Side-chain changes in a minibinder against a bacterial YdhG-like domain

The target is a bacterial YdhG-like domain-containing protein, possibly represented here by a single domain. Its site spans strands, helices and loops, where aromatic side chains lie among lysines and polar groups.

Target sequence: MNQSNFQIIFNQLRTFLKKHENELIVKTDSEATYYLDSERVFQKNNKPYFFGSVSIKKNYVSYYLMPVYVFPELLDHISPELKKRMQGKSCFNFKTNDEELFEELGELTDQSFERFKKEGMI

Starting binder, 67 residues: NPPPRIYVVVTDLGADFYEVEMELILDGREYYVPFVASREELDEIQAMSKDELVEFALAMYDQQEDN

The two are predicted to dock like this:
Amino acid sequence: MNQSNFQIIFNQLRTFLKKHENELIVKTDSEATYYLDSERVFQKNNKPYFFGSVSIKKNYVSYYLMPVYVFPELLDHISPELKKRMQGKSCFNFKTNDEELFEELGELTDQSFERFKKEGMI
Amino acid sequence: NPPPRIYVVVTDLGADFYEVEMELILDGREYYVPFVASREELDEIQAMSKDELVEFALAMYDQQEDN
């Protein structure tokens, strides 16, 4: 079933976010969503900076990585195939298991985490 | 051909960013378009006519070539 396949994809992608959870705030941790905020707040509205999430959606497993929206140069060296999985400026959608793309996304997530730390957003 | 139907769901992600989920039903086909928008981008989306929203959703959907 597509939901069983999506659960496999979700579980793999969740590990890339979970690696950094000790320096972030786990806002949601369910079978279908894993969502991380920073402890740091946006002073304008006093709400936490969103770091990233992975969710099982109707048609995709969607991986949101906020640092690449804020610092788009993080995307300068990703493969064309990973770029093709993007929708908008910060969402990566997957329907199938692709270990090479997932490894790339994991590396991008680590770079994104370090960039947010450098900029004081974590 | 039935007229298009489009639904937009907005979720506040904090720090003036929003999750936007567009569901478009056009010619019997369903398109689902989740993305993150800034406050400014959301304001632009909320000012769009229905025809503009349909064109926007199709353009966003076409960005991803795995469909």
């Amino acid at each position: 079933m597509n939901q069983s396949n999506f659960q496999i994809i979700f579980n793999q992608l969740r590990t890339f976010l979970k690696k950094h959870e000790n320096e972030l705030i786990v806002k949601t941790d369910s079978e279908a969503t894993y969502y991380l905020d920073s402890e740091r707040v946006f002073q304008k509205n006093n709400k936490p900076y969103f770091f990233g999430s992975v969710s099982i959606k109707k048609n995709y497993v969607s991986y949101y990585l906020m640092p690449v929206y804020v610092f788009p140069e993080l995307l300068d060296h990703i493969s064309p195939e990973l770029k093709k999985r993007m929708q908008g400026k910060s969402c990566f959608n997957f329907k199938t298991n692709d270990e090479e793309l997932f490894e790339e996304l994991g590396e991008l997530t680590d770079q994104s985490f370090e960039r947010f730390k450098k900029e004081g957003m974590i | 051909n039935p007229p298009p139907r489009i639904y937009v769901v907005v979720t506040d992600l904090g720090a003036d960013f929003y999750e936007v989920e567009m569901e478009l039903i056009l010619d019997g086909r369903e398109y689902y378009v989740p993305f993150v928008a800034s406050r400014e981008e959301l304001d632009e989306i909320q000012a769009m006519s229905k025809d503009e929203l349909v064109e926007f959703a199709l353009a966003m959907y076409d960005q991803q070539e795995d469909n």

All structures and effects on binding described here are computed rather than measured. Each design modifies the incumbent, the best binder so far. Changed residues always belong to the binder, and the partners they touch to the target.

The first design is V36M+N67Q. Binder Val36, in the third strand, rests against target Tyr64 and Met66, while terminal Asn67 hydrogen-bonds to Tyr60. The pair seems to hurt predicted binding and is dropped. The binder cannot be placed reliably, so contacts offer no explanation.

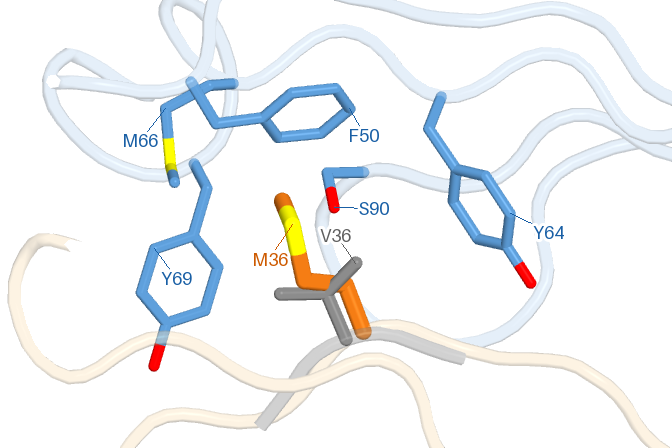
V36M near target Tyr64, Met66 and Tyr69, with the old side chain gray, the new one orange and target residues blue. The close-ups each come from a single predicted structure, whose polar contacts are dashed; the discussion ignores those that don't recur across predictions.

G14S+D16G+F17V alters a binder loop where Gly14 grazes Lys47 and Pro48, Asp16 meets Phe42 and Asn45, and Phe17 lies against Met66 and Tyr69. Binding is expected to weaken greatly, and the starting design stays. No reliable pose emerges, though smaller side chains may leave the target's aromatics poorly covered.

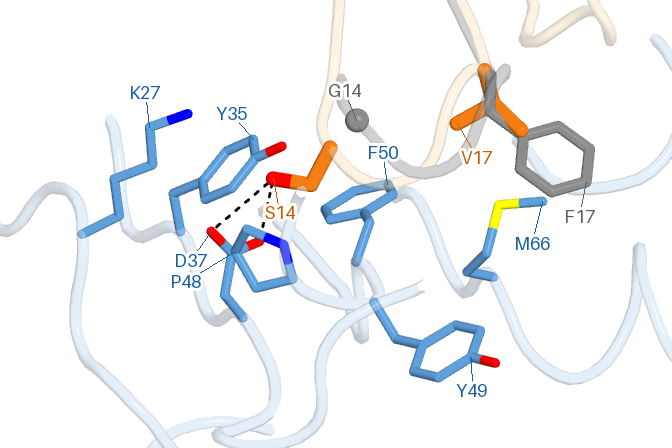
G14S and F17V near target Tyr35, Pro48, Phe50 and Met66.

P34N+D66F replaces a strand proline touching Tyr60 and a tail aspartate touching Arg85. It may render the binder far more potent in the model, and becomes the incumbent. Asn34 hydrogen-bonds to Tyr60, Ser62 and Tyr64, while Phe66 settles against Tyr60, Asn93, Phe94 and Lys95. An amide plausibly suits the clustered hydroxyls and a ring the neighboring surface, but their contributions cannot be separated.

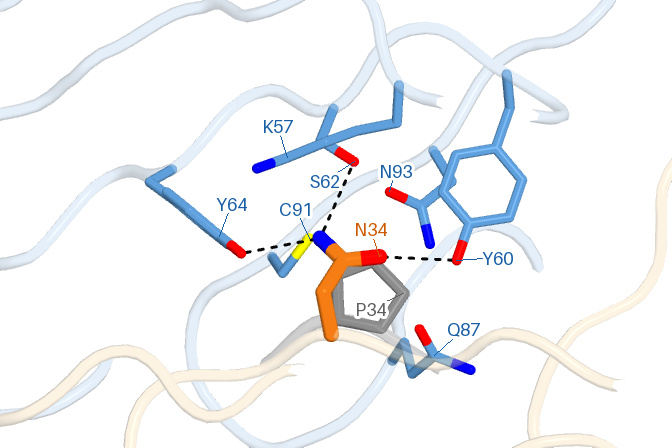
P34N near target Tyr60, Ser62, Tyr64 and Gln87.

V36T+F66T replaces that ring and the valine touching Tyr64, Met66 and Tyr69. In this model, it appears to leave the binder worse at binding, and is set aside. Thr36 trades Tyr64 for a hydrogen bond to Ser90. Thr66 keeps the ring's partners and bonds to the Asn93 backbone, suggesting that added hydrogen bonds do not repay lost nonpolar surface.

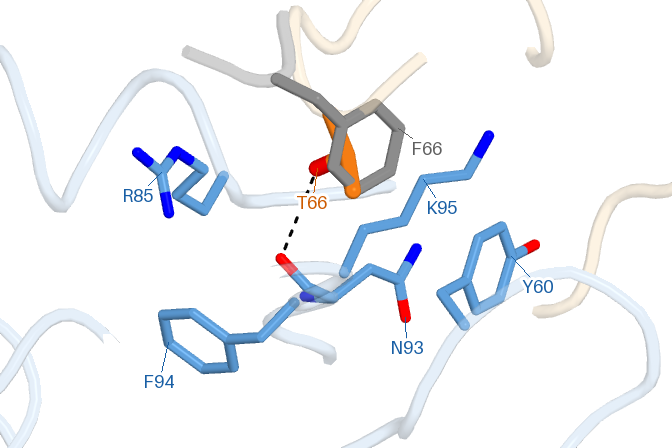
F66T near target Tyr60, Asn93, Phe94 and Lys95.

V36A+Q64V changes the same valine and a tail glutamine that touches Gln87 and hydrogen-bonds to Asn93. It appears to boost computed binding and is carried forward. Ala36 still reaches Tyr64 and Met66, and Val64 lies against Arg85 and Gln87. New backbone hydrogen bonds from binder Ala15 to target Pro48 and binder Phe35 to target Tyr64 suggest closer seating.

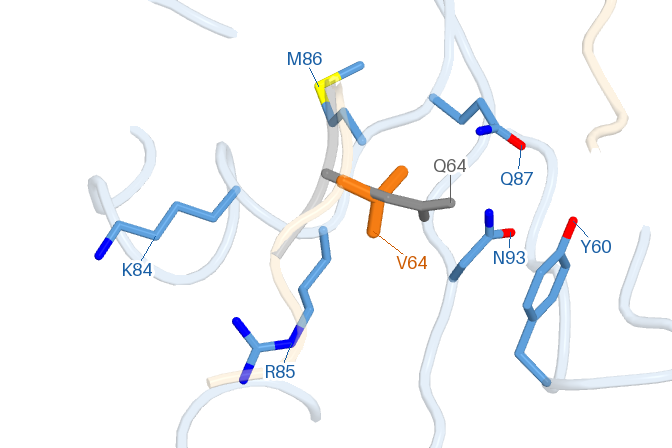
Q64V near target Arg85, Gln87 and Asn93.

F17L+E30I replaces the loop ring contacting Met66, Tyr69 and Val70 and a strand glutamate paired with Lys58. The predicted interaction suffers, and the incumbent stands. Leu17 misses Val70 and Ile30 finds no lasting partner, so either shorter reach or the lost salt bridge could be responsible.

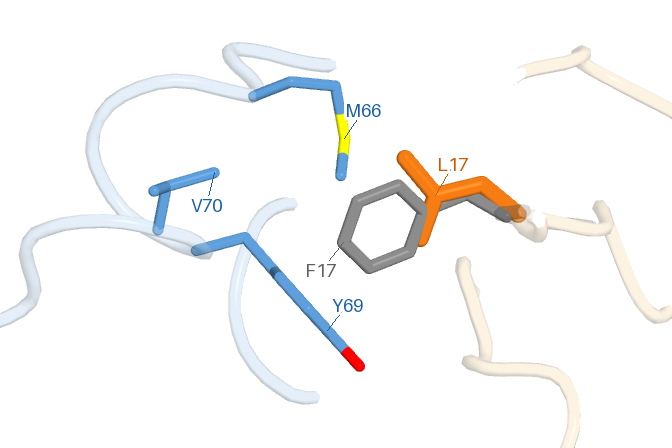
F17L near target Met66, Tyr69 and Val70.

E65D+F66D alters the tail, where Glu65 forms a salt bridge with Lys84 and Phe66 covers the patch around Tyr60 and Phe94. It seems to hurt modelled binding and is not kept. Asp65 loses the bridge and Asp66 touches only Lys95. Both acids are probably too small to replace the former contacts.

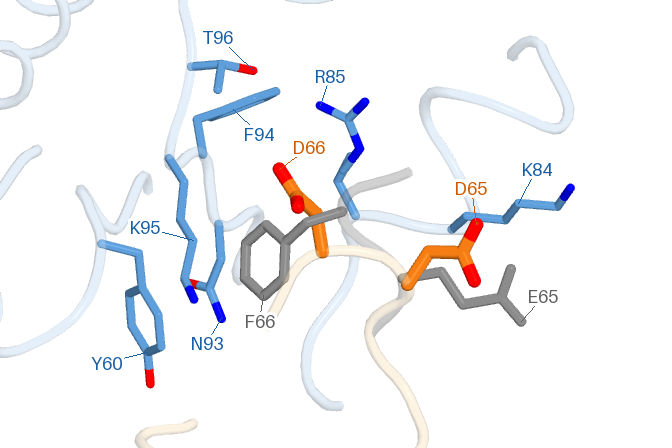
E65D and F66D near target Tyr60, Lys84 and Lys95.

D16W+Y32R+E65R changes Asp16 beside Phe42, strand residue Tyr32 against Lys57 and Tyr60, and Glu65 paired with Lys84. Predicted contact with the target should strengthen, making this the incumbent. Trp16 spans Phe42, Tyr49, Val70 and Met121. The arginines retain backbone hydrogen bonds, but Arg32 approaches the like-charged Lys58 and Arg65 forfeits the salt bridge. The indole's hydrophobic coverage is the likeliest benefit, although it is not tested alone.

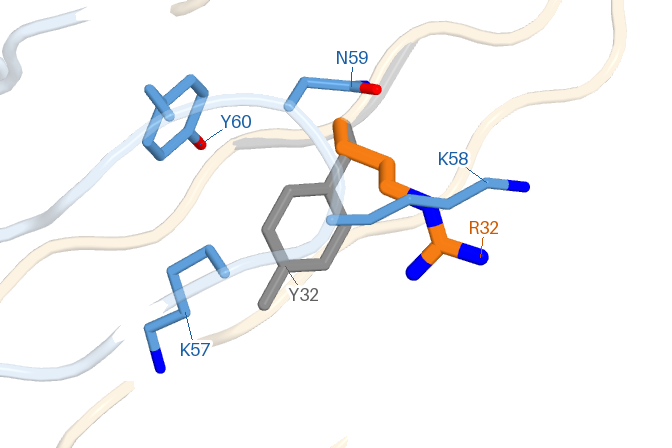
Y32R near target Lys57, Lys58 and Tyr60.

D12I+R32Y replaces a first-strand aspartate paired with Lys47 and the arginine beside Lys58. It may leave predicted potency about equal, and the incumbent is retained. Ile12 only brushes the target, whereas Tyr32 regains Lys57 and Tyr60 packing and binder Glu23 pairs with target Lys58 again. Gains and losses may cancel, or both may be small.

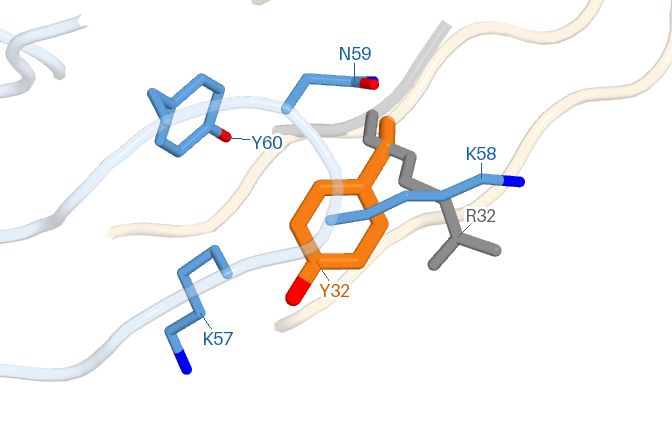
R32Y near target Lys57, Lys58 and Tyr60.

G14S+A15L enlarges Gly14, which scarcely meets the target, and Ala15, which nestles against Phe42, Lys47 and Tyr49. The modelled binder appears much worse at binding, and the pair is rejected. Ser14 reaches Phe50, but Leu15 lacks the alanine's backbone hydrogen bonds to Asn45 and Pro48, and binder Trp16 leaves Val70 and Met121. Extra bulk probably displaces the loop.

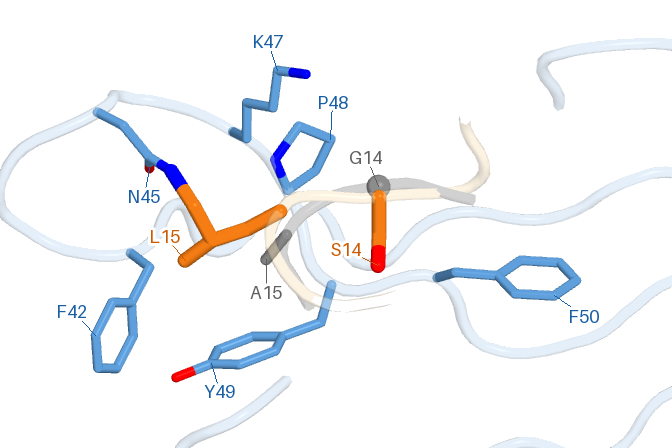
G14S and A15L near target Phe42, Asn45, Pro48 and Phe50.

G14D+F35I changes that glycine and strand residue Phe35, which touches Gln87 and bonds through its backbone to Tyr64. It appears to compromise computed binding severely and is discarded. Asp14 gains bonds to Lys27 and Tyr35 but sits near target Asp37, while Ile35 loses the Tyr64 bond. Charge repulsion, loss of glycine's backbone freedom or a shifted strand could each contribute.

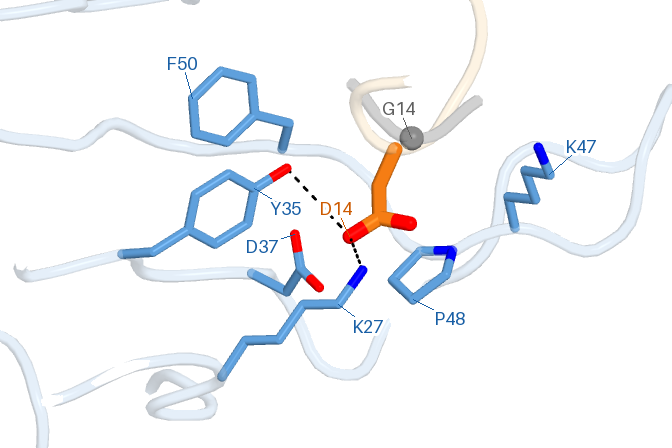
G14D near target Lys27, Tyr35 and Asp37.

A15G+F66D removes the methyl group facing Phe42, Lys47 and Tyr49 and the ring facing Tyr60 and Phe94. The predicted interaction suffers greatly, so neither change is kept. Gly15 retains only backbone hydrogen bonds, and Asp66 only a salt bridge to Lys95. Charge pairing seems a poor substitute for the lost packing.

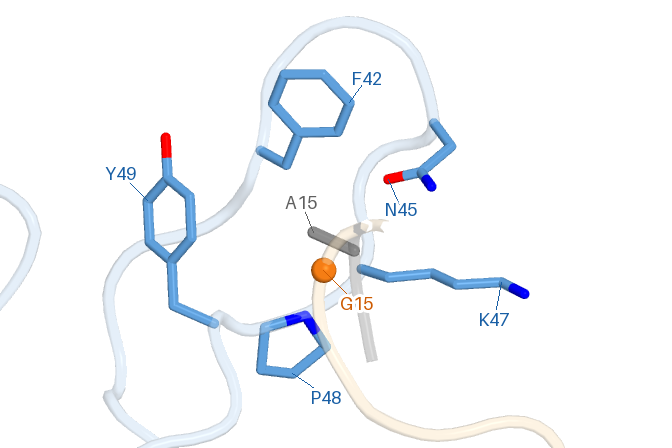
A15G near target Phe42, Lys47 and Tyr49.

E21V+V64E replaces a second-strand glutamate paired with Lys57 and the valine against Arg85 and Gln87. It seems to hurt predicted binding badly and is dropped. Val21 has no stable partner, and Glu64 hydrogen-bonds to Gln87 without pairing with Arg85. Binder Arg65 also loses its backbone bond to Lys84, suggesting a loosened tail alongside the missing salt bridge.

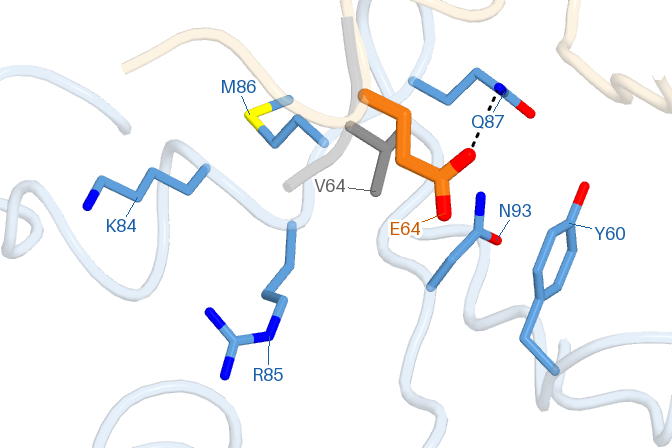
V64E near target Lys84, Arg85 and Gln87.

F35I+S38M+M60L changes Phe35 and helix residue Met60, whose backbones bond to Tyr64 and Gln87 respectively, and loop residue Ser38, which skims Tyr69. Binding is expected to weaken, leaving the incumbent in place. Met38 engages Tyr69, but the bonds at positions 35 and 60 disappear, which may outweigh that gain.

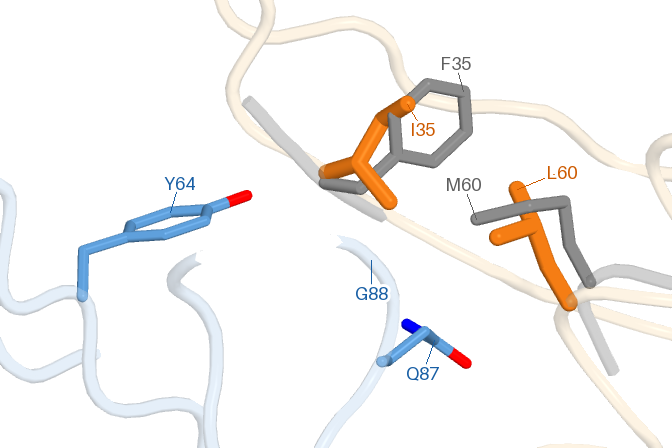
F35I and M60L near target Tyr64, Gln87 and Gly88.

W16D+V64E+F66D puts acids in place of the hydrophobic groups around Tyr49, Arg85 and Phe94, respectively. It may render the binder far less potent in the model, and is not adopted. Asp16 touches only Phe42 and Asp66 nearly disengages, although Glu64 hydrogen-bonds to Asn93. Despite the target's lysines, these positions seem to favor nonpolar coverage.

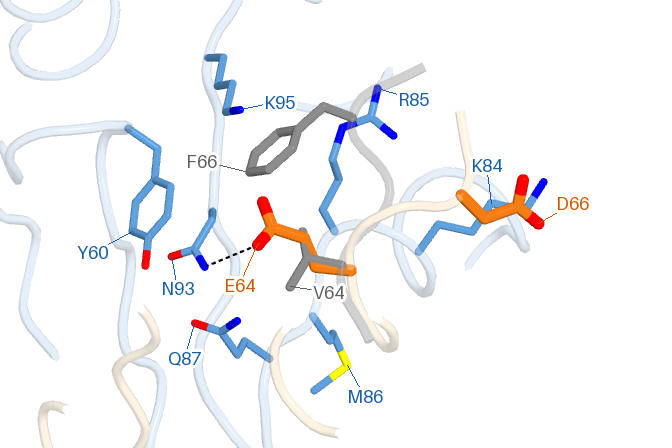
V64E and F66D near target Tyr60, Arg85, Asn93 and Lys95.

D12E+F66I lengthens the acid paired with Lys47 and replaces the ring against Tyr60 and Phe94. Modelled binding appears worse, and the incumbent holds. Glu12 preserves the salt bridge, while Ile66 misses Phe94, suggesting that position 66 needs a ring's size or shape as well as hydrophobicity.

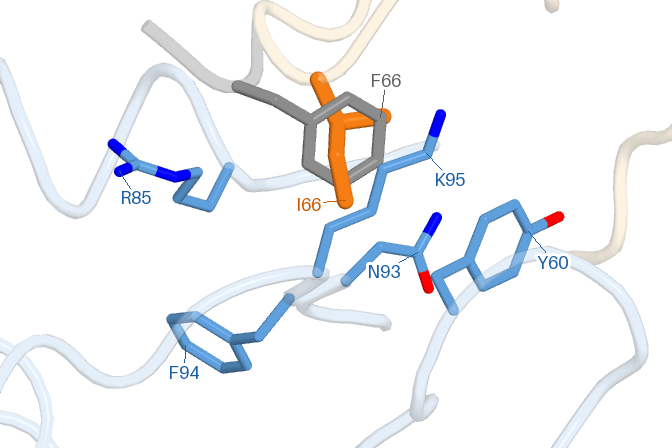
F66I near target Tyr60, Asn93, Phe94 and Lys95.

V64A+F66D changes the same ring and the valine touching Arg85 and Gln87. It appears to compromise predicted binding heavily and is set aside. Ala64 keeps only Gln87, Asp66 has no persistent contact, and binder Arg65 loses its backbone bond to Arg85. The tail probably lacks the packing to stay seated.

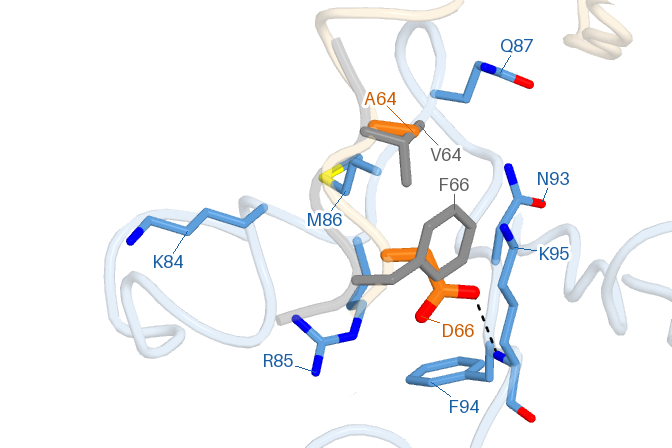
V64A and F66D near target Arg85, Gln87 and Phe94.

The best design overall is D16W+Y32R+P34N+V36A+Q64V+E65R+D66F. It has a confidently modelled interface and is predicted to bind far better than the start.

Final sequence: NPPPRIYVVVTDLGAWFYEVEMELILDGREYRVNFAASREELDEIQAMSKDELVEFALAMYDQVRFN

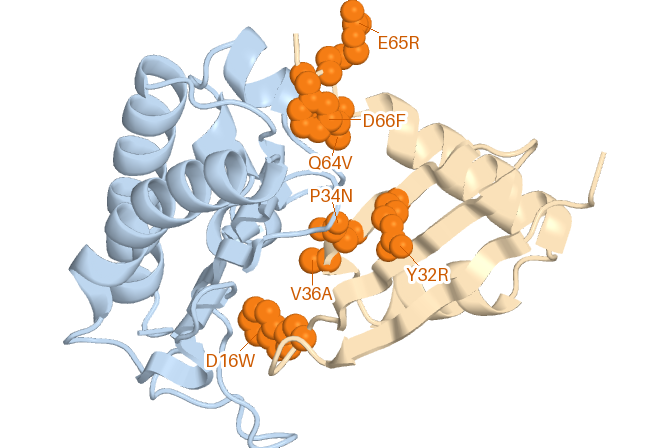
The final complex, with the target pale blue, the binder pale orange and side chains that differ from the start as orange spheres.

The predictions favor a binder with an aromatic anchor in both the loop and the tail, and a hydrogen-bonded strand between them. Because changes come in groups, each positional preference is an inference. In the binder loop, Gly14 and Ala15 appear to allow a close fit, while Trp16 and Phe17 cover target Phe42, Tyr49, Met66, Tyr69, Val70 and Met121. In the third strand, Asn34 offers an amide to the target's hydroxyls, Phe35 supplies a backbone bond and a small Ala36 suffices. The tail does best with nonpolar Val64 and aromatic Phe66.

The predictions also favor keeping binder Glu21 and Glu30 opposite target Lys57 and Lys58, whereas binder positions 12, 32 and 65 seem more tolerant. They disfavor acids at 16, 64 and 66, smaller replacements for the rings at 17, 35 and 66, a side chain at 14, and either enlarging or removing the methyl group at 15.